How can a small, water-soluble protein grip a surface made largely of alanine, valine and leucine? Such side chains offer no hydrogen bonds to steer a partner into place. That is the problem at this site on bacterial RNA polymerase subunit sigma-70, here paired with a 68-residue minibinder.

Target sequence, possibly a single domain: MLDPDVVLRADGAAVRAGATREVCGAASVADTFSGRARLAQAALVNGAVGAVWAPGGRPRVVFGFTITRGKIVGIDLVADPERLRQLDLAVLDD

Starting binder: SSLKEEVRSDKKLRKELEEEAAEDAKAIIAAGGKSKSPKSQYSLERFLARVLKRVIRRYEEEIAAAAQ

Modelled complex:
């Protein structure tokens, strides 16, 4: 499912909070996620597949996934408050 | 998105995507003895499989509602 050459890109706000701006490769991307995936919920992000970390019900980080032929080839981290306000988020429970 | 259109057009594809995600997670566990970060990759693959399965279910609900 995760493409061996997957690229993760973080926006400026995420980088200032400690994320690496760009990470390449499935193992390296997985190390970046280290434990945080358990706190995120599935979501539609502008109608597309994604996830959101929303402690206390307020979105703090949104993950956008780019999928090609059933493999995730791209992950975009959005943490900038102005960008987060512009997203159409539908958080998916259950 | 292209995934939603793939789900809409091919019920077999929807099922295969869900099964493939689960099989990828198992394959990573089996191969983990050769990787320095097998637990991290396993954990991420499980999370992604859960996300994909849930999104596919939401798309199936939307497609069914539109067919009514």
């Amino acid at each position: 499912m995760l493409d061996p050459d997957v690229v993760l890109r973080a926006d400026g706000a995420a980088v200032r909070a400690g994320a690496t701006r760009e990470v390449c490769g499935a193992a390296s991307v997985a190390d970046t996620f280290s434990g945080r995936a358990r706190l995120a919920q599935a979501a539609l992000v502008n109608g597309a597949v994604g996830a959101v970390w929303a402690p206390g019900g307020r979105p703090r980080v949104v993950f956008g996934f780019t999928i090609t032929r059933g493999k995730i080839v791209g992950i975009d981290l959005v943490a900038d408050p102005e960008r987060l306000r512009q997203l159409d988020l539908a958080v998916l429970d259950d | 998105s292209s995934l939603k259109e793939e789900v809409r057009s091919d019920k077999k594809l929807r099922k295969e995507l869900e099964e493939e995600a689960a099989e990828d997670a198992k394959a990573i566990i089996a191969a983990g003895g050769k990787s320095k970060s097998p637990k991290s990759q396993y954990s991420l693959e499980r999370f992604l499989a859960r996300v994909l399965k849930r999104v596919i279910r939401r798309y199936e609900e939307e497609i069914a509602a539109a067919a009514q």

All structures and binding effects here are model predictions, not experimental findings. Mutations are always in the binder, and each variant is built on and compared with the baseline, the best design so far. The starting binder has no reliably modelled position on the target.

## Variant 1

Q: I'm worried S1→N and L17→P might wreck binding. Should I be?

A: Yes, binding is predicted to worsen. Neither design docks convincingly, so contacts cannot explain why. Proline may disrupt the binder's first helix, but its effect cannot be separated from the loop mutation.

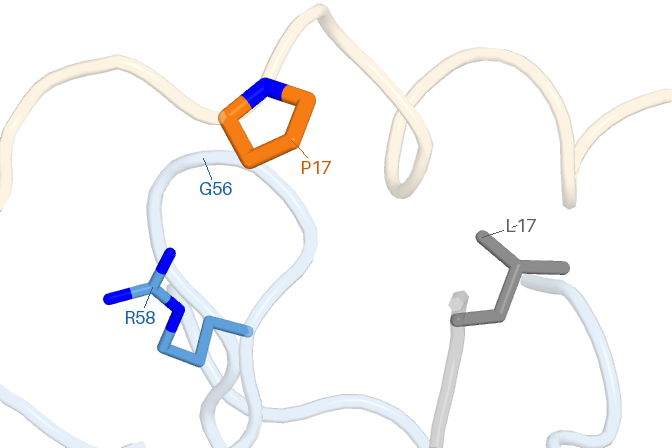
L17→P near target G56 and R58, with the old binder overlaid on the new pose, the old side chain gray, the new one orange and target residues blue. Here and below, any dashes link polar atoms that lie close in one sampled model; the discussion ignores those that don't recur across predictions.

## Variant 2

Q: If we make L17→F, E20→Q and F47→V, do we lose affinity?

A: Yes, predicted affinity falls. The first helix gains a ring and loses a charge, while the second loses a ring. Without a settled pose, the cause stays open.

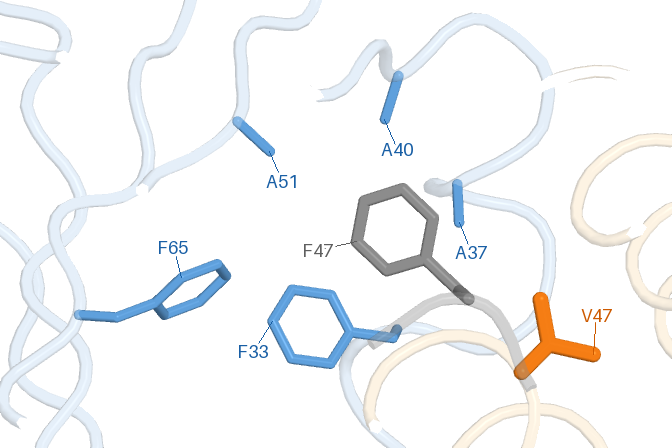
F47→V beside target F33, A37, A40, A51 and F65.

## Variant 3

Q: What happens to binding if we go with L48→W?

A: Modelled binding gets weaker. The bulky indole on the second helix leaves the binder's placement uncertain, with no dependable contacts to interpret.

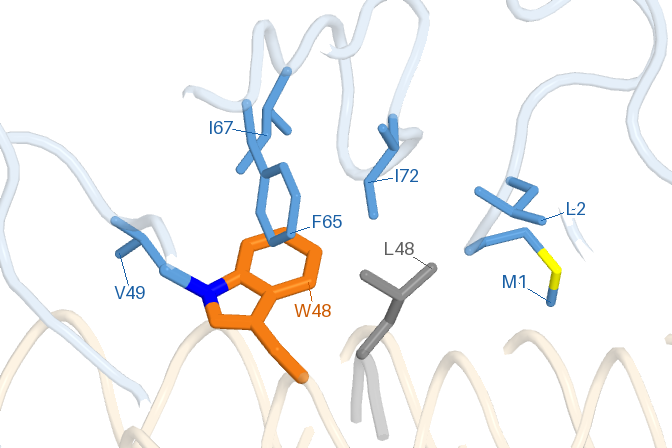
L48→W among target L2, V49, F65, I67 and I72.

## Variant 4

Q: Should I worry that S2→L might wreck binding?

A: Yes, binding is expected to worsen. A hydrophobic side chain replaces a small polar one in the binder's opening loop, but no defined interface emerges to show why.

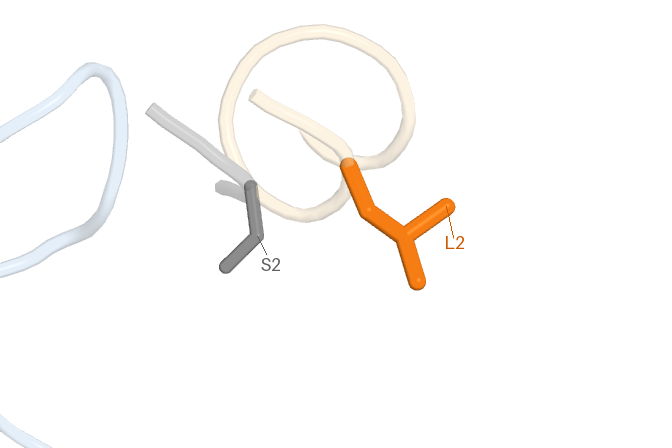
S2→L, with no target residue close enough to draw.

## Variant 5

Q: If we make E20→I, L52→I and R54→W, do we lose affinity?

A: Yes, computed affinity falls. Two charges give way to hydrophobic groups, and a second-helix leucine becomes its β-branched isomer. Docking remains too unsure to explain the loss, and the starting design stays the baseline.

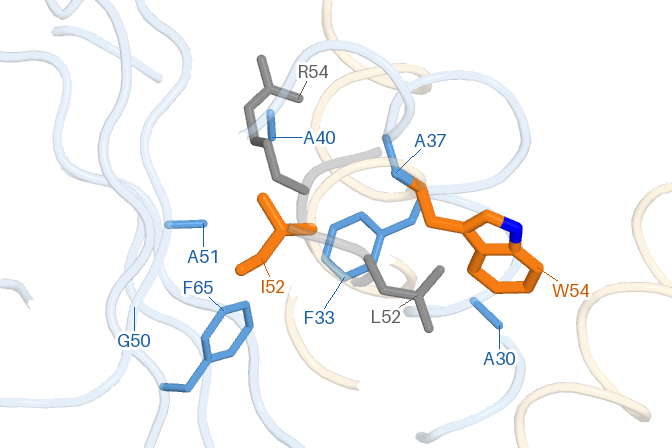
R54→W and L52→I near target F33, A37, A51 and F65.

## Variant 6

Q: What happens to binding with E16→D and E20→T?

A: Predicted binding improves greatly, and both mutations enter the baseline. The binder now takes a definite pose, with its second helix against the target. Yet neither D16 nor T20, on the first helix, makes a lasting target contact. Shorter side chains or less negative charge may help that helix approach, but neither mutation can claim the credit alone.

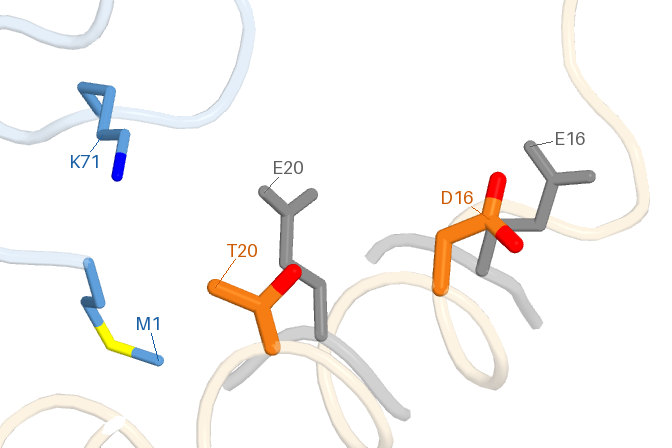
E20→T and E16→D with target M1 and K71.

## Variant 7

Q: I'm worried L44→V, R54→F and V55→F might wreck binding. Should I be?

A: Yes, binding is predicted to worsen sharply, and the pose becomes unreliable. In the baseline, binder L44 nestles against target L2, V29, A30 and F33, while binder V55 meets target L44 and V49. Binder R54 lies along target A42 and L92 and hydrogen-bonds to the D93 backbone. A phenylalanine side chain cannot make that bond, though any of the three mutations could contribute.

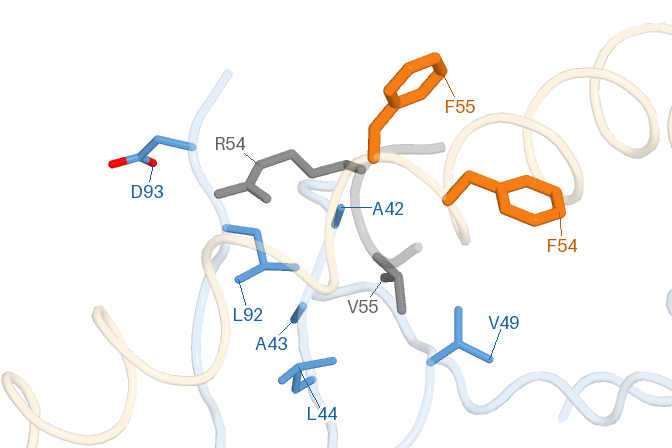
V55→F and R54→F near target A42, L44, V49, L92 and D93.

## Variant 8

Q: If we make L44→F alone, do we lose affinity?

A: Yes, predicted affinity falls on this baseline. Leucine touches target L2, V29, A30 and F33, whereas the variant has no trustworthy placement. The ring preserves hydrophobic character, and the contacts do not explain the setback.

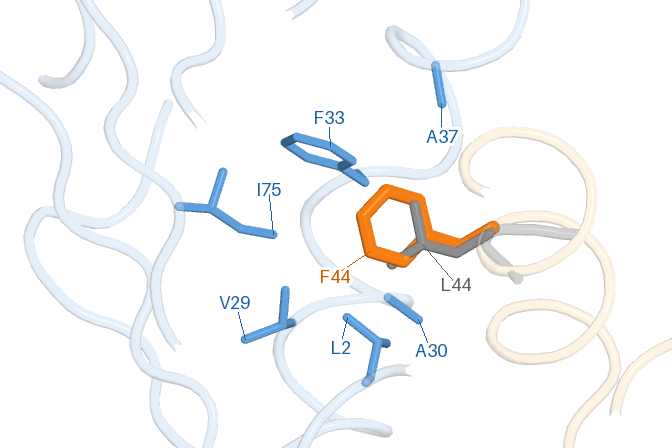
L44→F among target L2, V29, A30, F33 and I75.

## Variant 9

Q: What happens if we go with L17→I, S40→P and Q41→M?

A: Modelled binding gets much weaker, and the binder no longer docks clearly. Beforehand, binder L17 grazes target M1, binder S40 rests on target A30, and binder Q41 covers target A26, A27 and A30. Altering the start of the second helix may disturb its fit against these alanines, but no single cause is isolated.

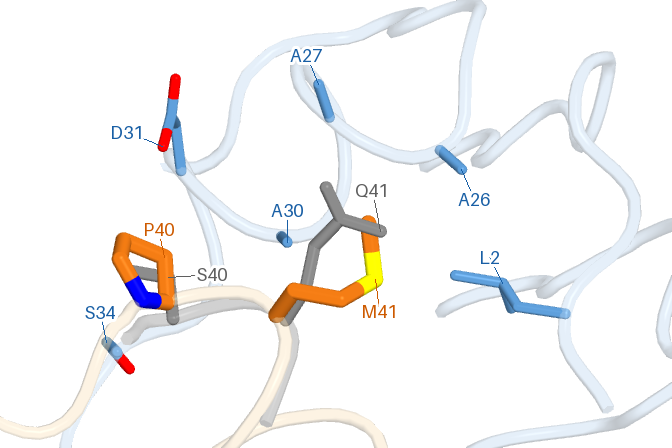
Q41→M and S40→P beside target A26, A27, A30 and D31.

## Variant 10

Q: Should I worry about E45→N wrecking binding?

A: No, it is predicted to enhance binding greatly, and it joins the baseline. On the second helix, E45 contacts target M1 and L2 and hydrogen-bonds to the L2 backbone, whereas N45 only brushes L2. Binder L3 also leaves target V49, and binder D24 and S37 lose hydrogen bonds to the target's M1 backbone and D31, respectively.

In exchange, binder L13 settles against target M1, I67 and I72. The shorter, neutral asparagine may permit a shift whose hydrophobic packing outweighs those losses.

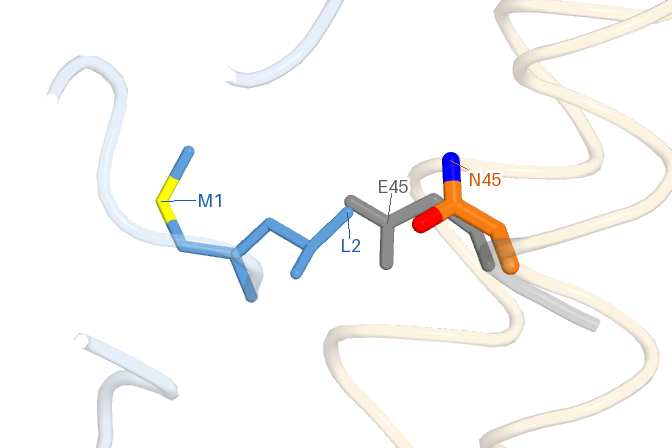
E45→N next to target M1 and L2.

## Variant 11

Q: If we make T20→Y and R54→I, do we lose affinity?

A: Yes, computed affinity falls steeply, and the pose is no longer dependable. Binder T20 only skims target M1, but binder R54 touches target A42 and L92 and bonds to the D93 backbone. Isoleucine lacks arginine's reach and hydrogen-bond donors, a plausible cause, although the bulky tyrosine may also matter.

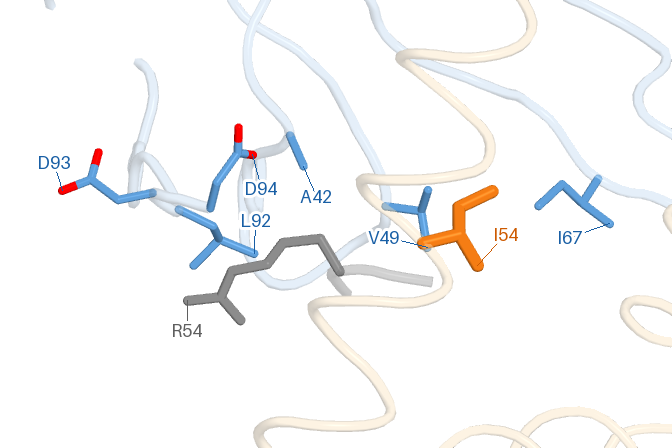
R54→I near target A42, L92, D93 and D94.

## Variant 12

Q: What happens to binding with P38→L and V51→T?

A: Nothing really; predicted binding is roughly unchanged, and neither mutation is kept. Binder position 38 has no consistent target contact either way. Threonine, shaped much like valine, preserves the contact with target A42. Binder F47, V55 and R57 gain contacts with target A51, L92 and the D93 backbone, respectively, without a clear net benefit.

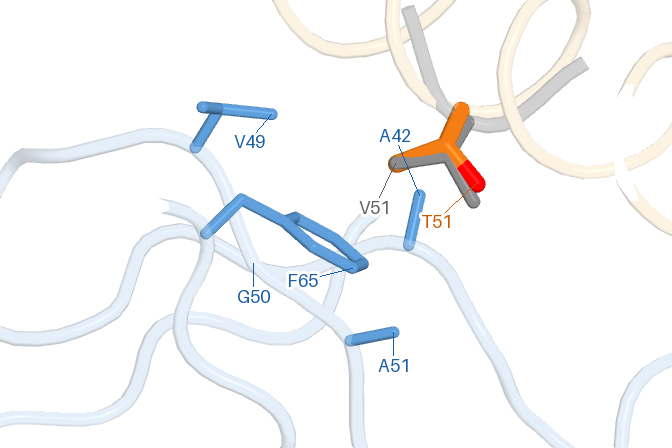
V51→T beside target A42, V49, G50 and A51.

## Variant 13

Q: I'm worried D24→V might wreck binding. Should I be?

A: Yes, binding is expected to worsen severely, with no well-defined pose left. D24, on the first helix, holds no stable target contact in this baseline, so direct contacts offer no explanation. Valine might unsettle the binder's own structure.

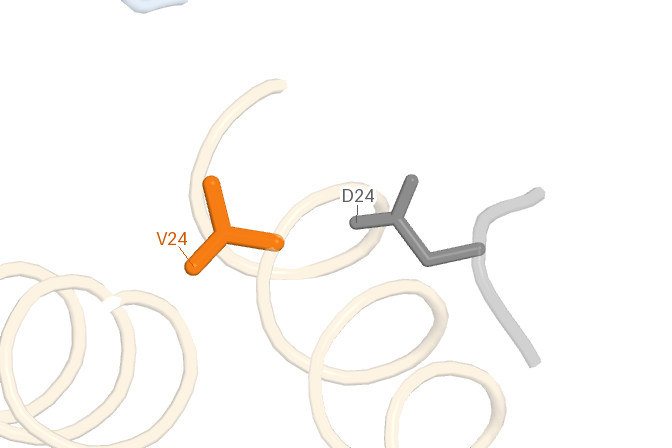
D24→V, with no target residue near enough to show.

## Variant 14

Q: If we make S43→Q, V51→S and V55→D, do we lose affinity?

A: Yes, predicted affinity drops a great deal, and docking becomes uncertain. Binder S43 has no regular target partner, but V51 sits on target A42, and V55 on target L44 and V49. Burying a charge against those hydrophobic residues is probably costly, and serine may fill less space than valine, though the effects are not separated.

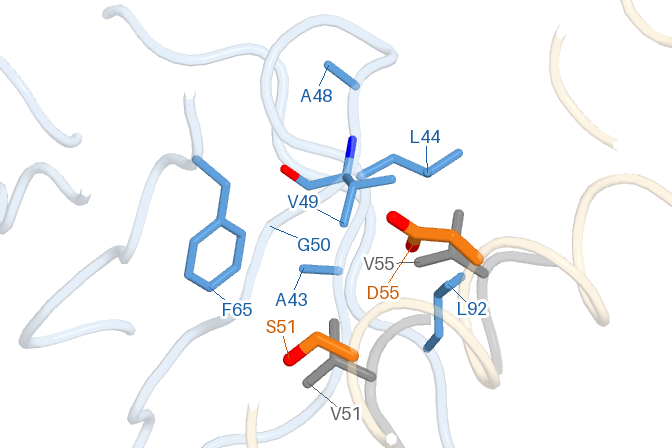
V51→S and V55→D near target L44, V49, F65 and L92.

## Variant 15

Q: What happens if we go with S43→K and Y59→S?

A: Modelled binding gets weaker. Neither serine nor lysine at binder position 43 engages the target steadily. Binder Y59 leans on target L44 and hydrogen-bonds to the G47 backbone, and the short S59 does neither, which is the likelier cause. Elsewhere, binder L44 and L48 lose target L2, and binder R54 loses its bond to target D93, although binder F47 gains target A51.

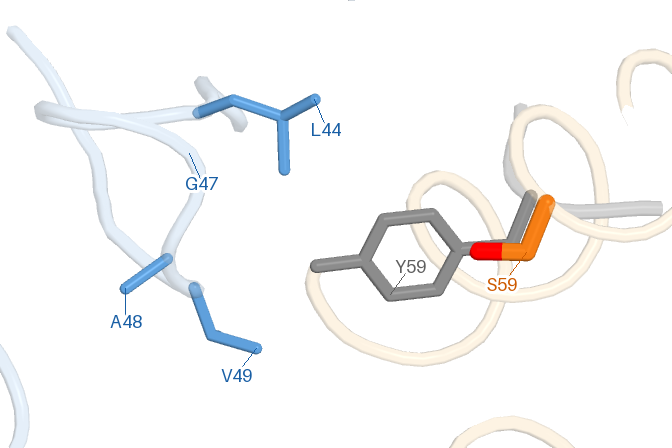
Y59→S beside target L44, G47, A48 and V49.

## Variant 16

Q: Should I worry that D10→L, P38→L and L44→F might wreck binding?

A: No, they are predicted to enhance it, and all three enter the baseline. On the first helix, D10 scarcely reaches target V49, whereas L10 lies against it. Binder F44 keeps leucine's contacts with target L2, V29, A30 and F33 and adds I75. Position 38 still lacks a steady partner. Binder F47, R54 and V55 also gain target A51, D94 and L92, respectively.

Fuller hydrophobic packing plausibly explains the gain. Since L44→F alone fares worse in variant 8, either its value depends on context, perhaps the neighboring N45, or its companions compensate for it.

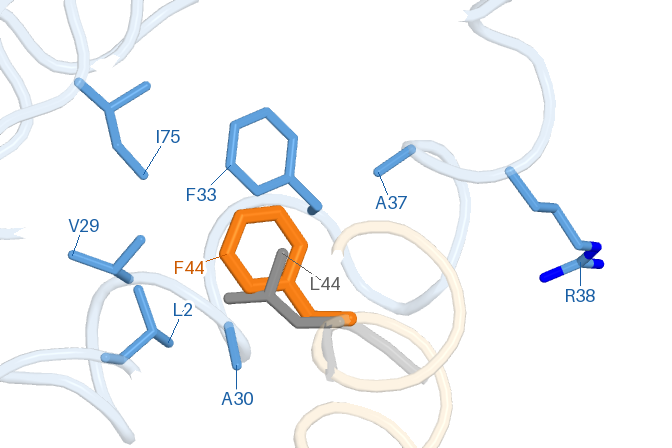
L44→F surrounded by target L2, V29, A30, F33 and I75.

## Variant 17

Q: If we make V51→A, do we lose affinity?

A: Yes, predicted affinity falls, and the baseline stands. Alanine still touches target A42, while binder S40 gains a hydrogen bond to target D31 and binder F47 reaches target F33. The smaller side chain probably leaves space unfilled, which fits the tolerance of valine-sized threonine in variant 12.

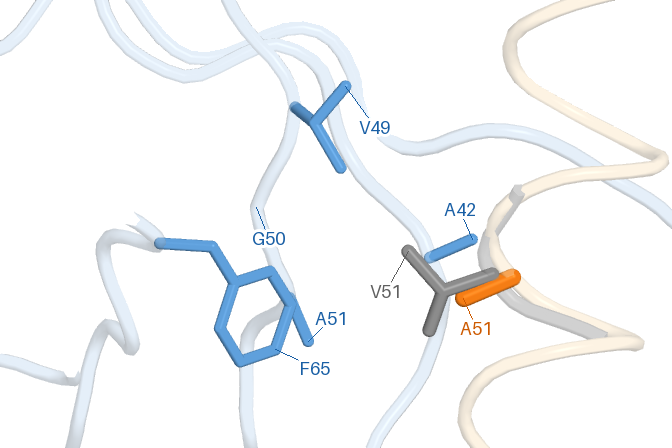
V51→A beside target A42, V49, G50 and F65.

## What this target wants

The best design is variant 16, predicted to bind far better than the start. It carries D10→L, E16→D, E20→T, P38→L, L44→F and E45→N.

Final binder: SSLKEEVRSLKKLRKDLEETAAEDAKAIIAAGGKSKSLKSQYSFNRFLARVLKRVIRRYEEEIAAAAQ

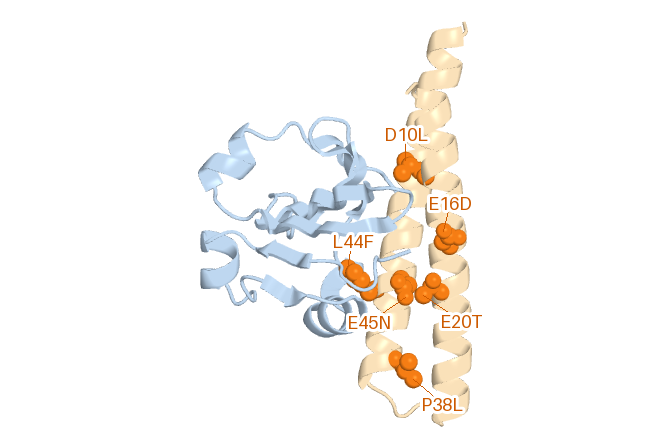
The final complex, with the target pale blue, the binder pale orange and side chains that differ from the start as orange spheres.

The predictions favor a hydrophobic stripe along the binder's second helix. F44 meets the target patch around F33 and I75, F47 covers target A37, A40 and A51, and L48 contacts target L2, F65 and I72. Position 51 appears to need valine's size against target A42, while nonpolar L52 and V55 meet target V49. From the first helix, L10 joins them, L13 reaches target M1, I67 and I72, and D16 and L17 also touch M1.

Around that stripe, the predictions favor long side chains that can bond to the target backbone: R54 and R57 to target D93, and Y59 to target G47. R54 also forms a salt bridge with target D94. The largest predicted gains, however, come from shortening glutamates, to N45 and to the D16 and T20 pair.

The models argue against alanine at binder position 51 and valine at 24. Less certainly, because these mutations come with others, they disfavor replacing R54 with a hydrophobic residue, putting charge or a ring at 55, and shortening Y59.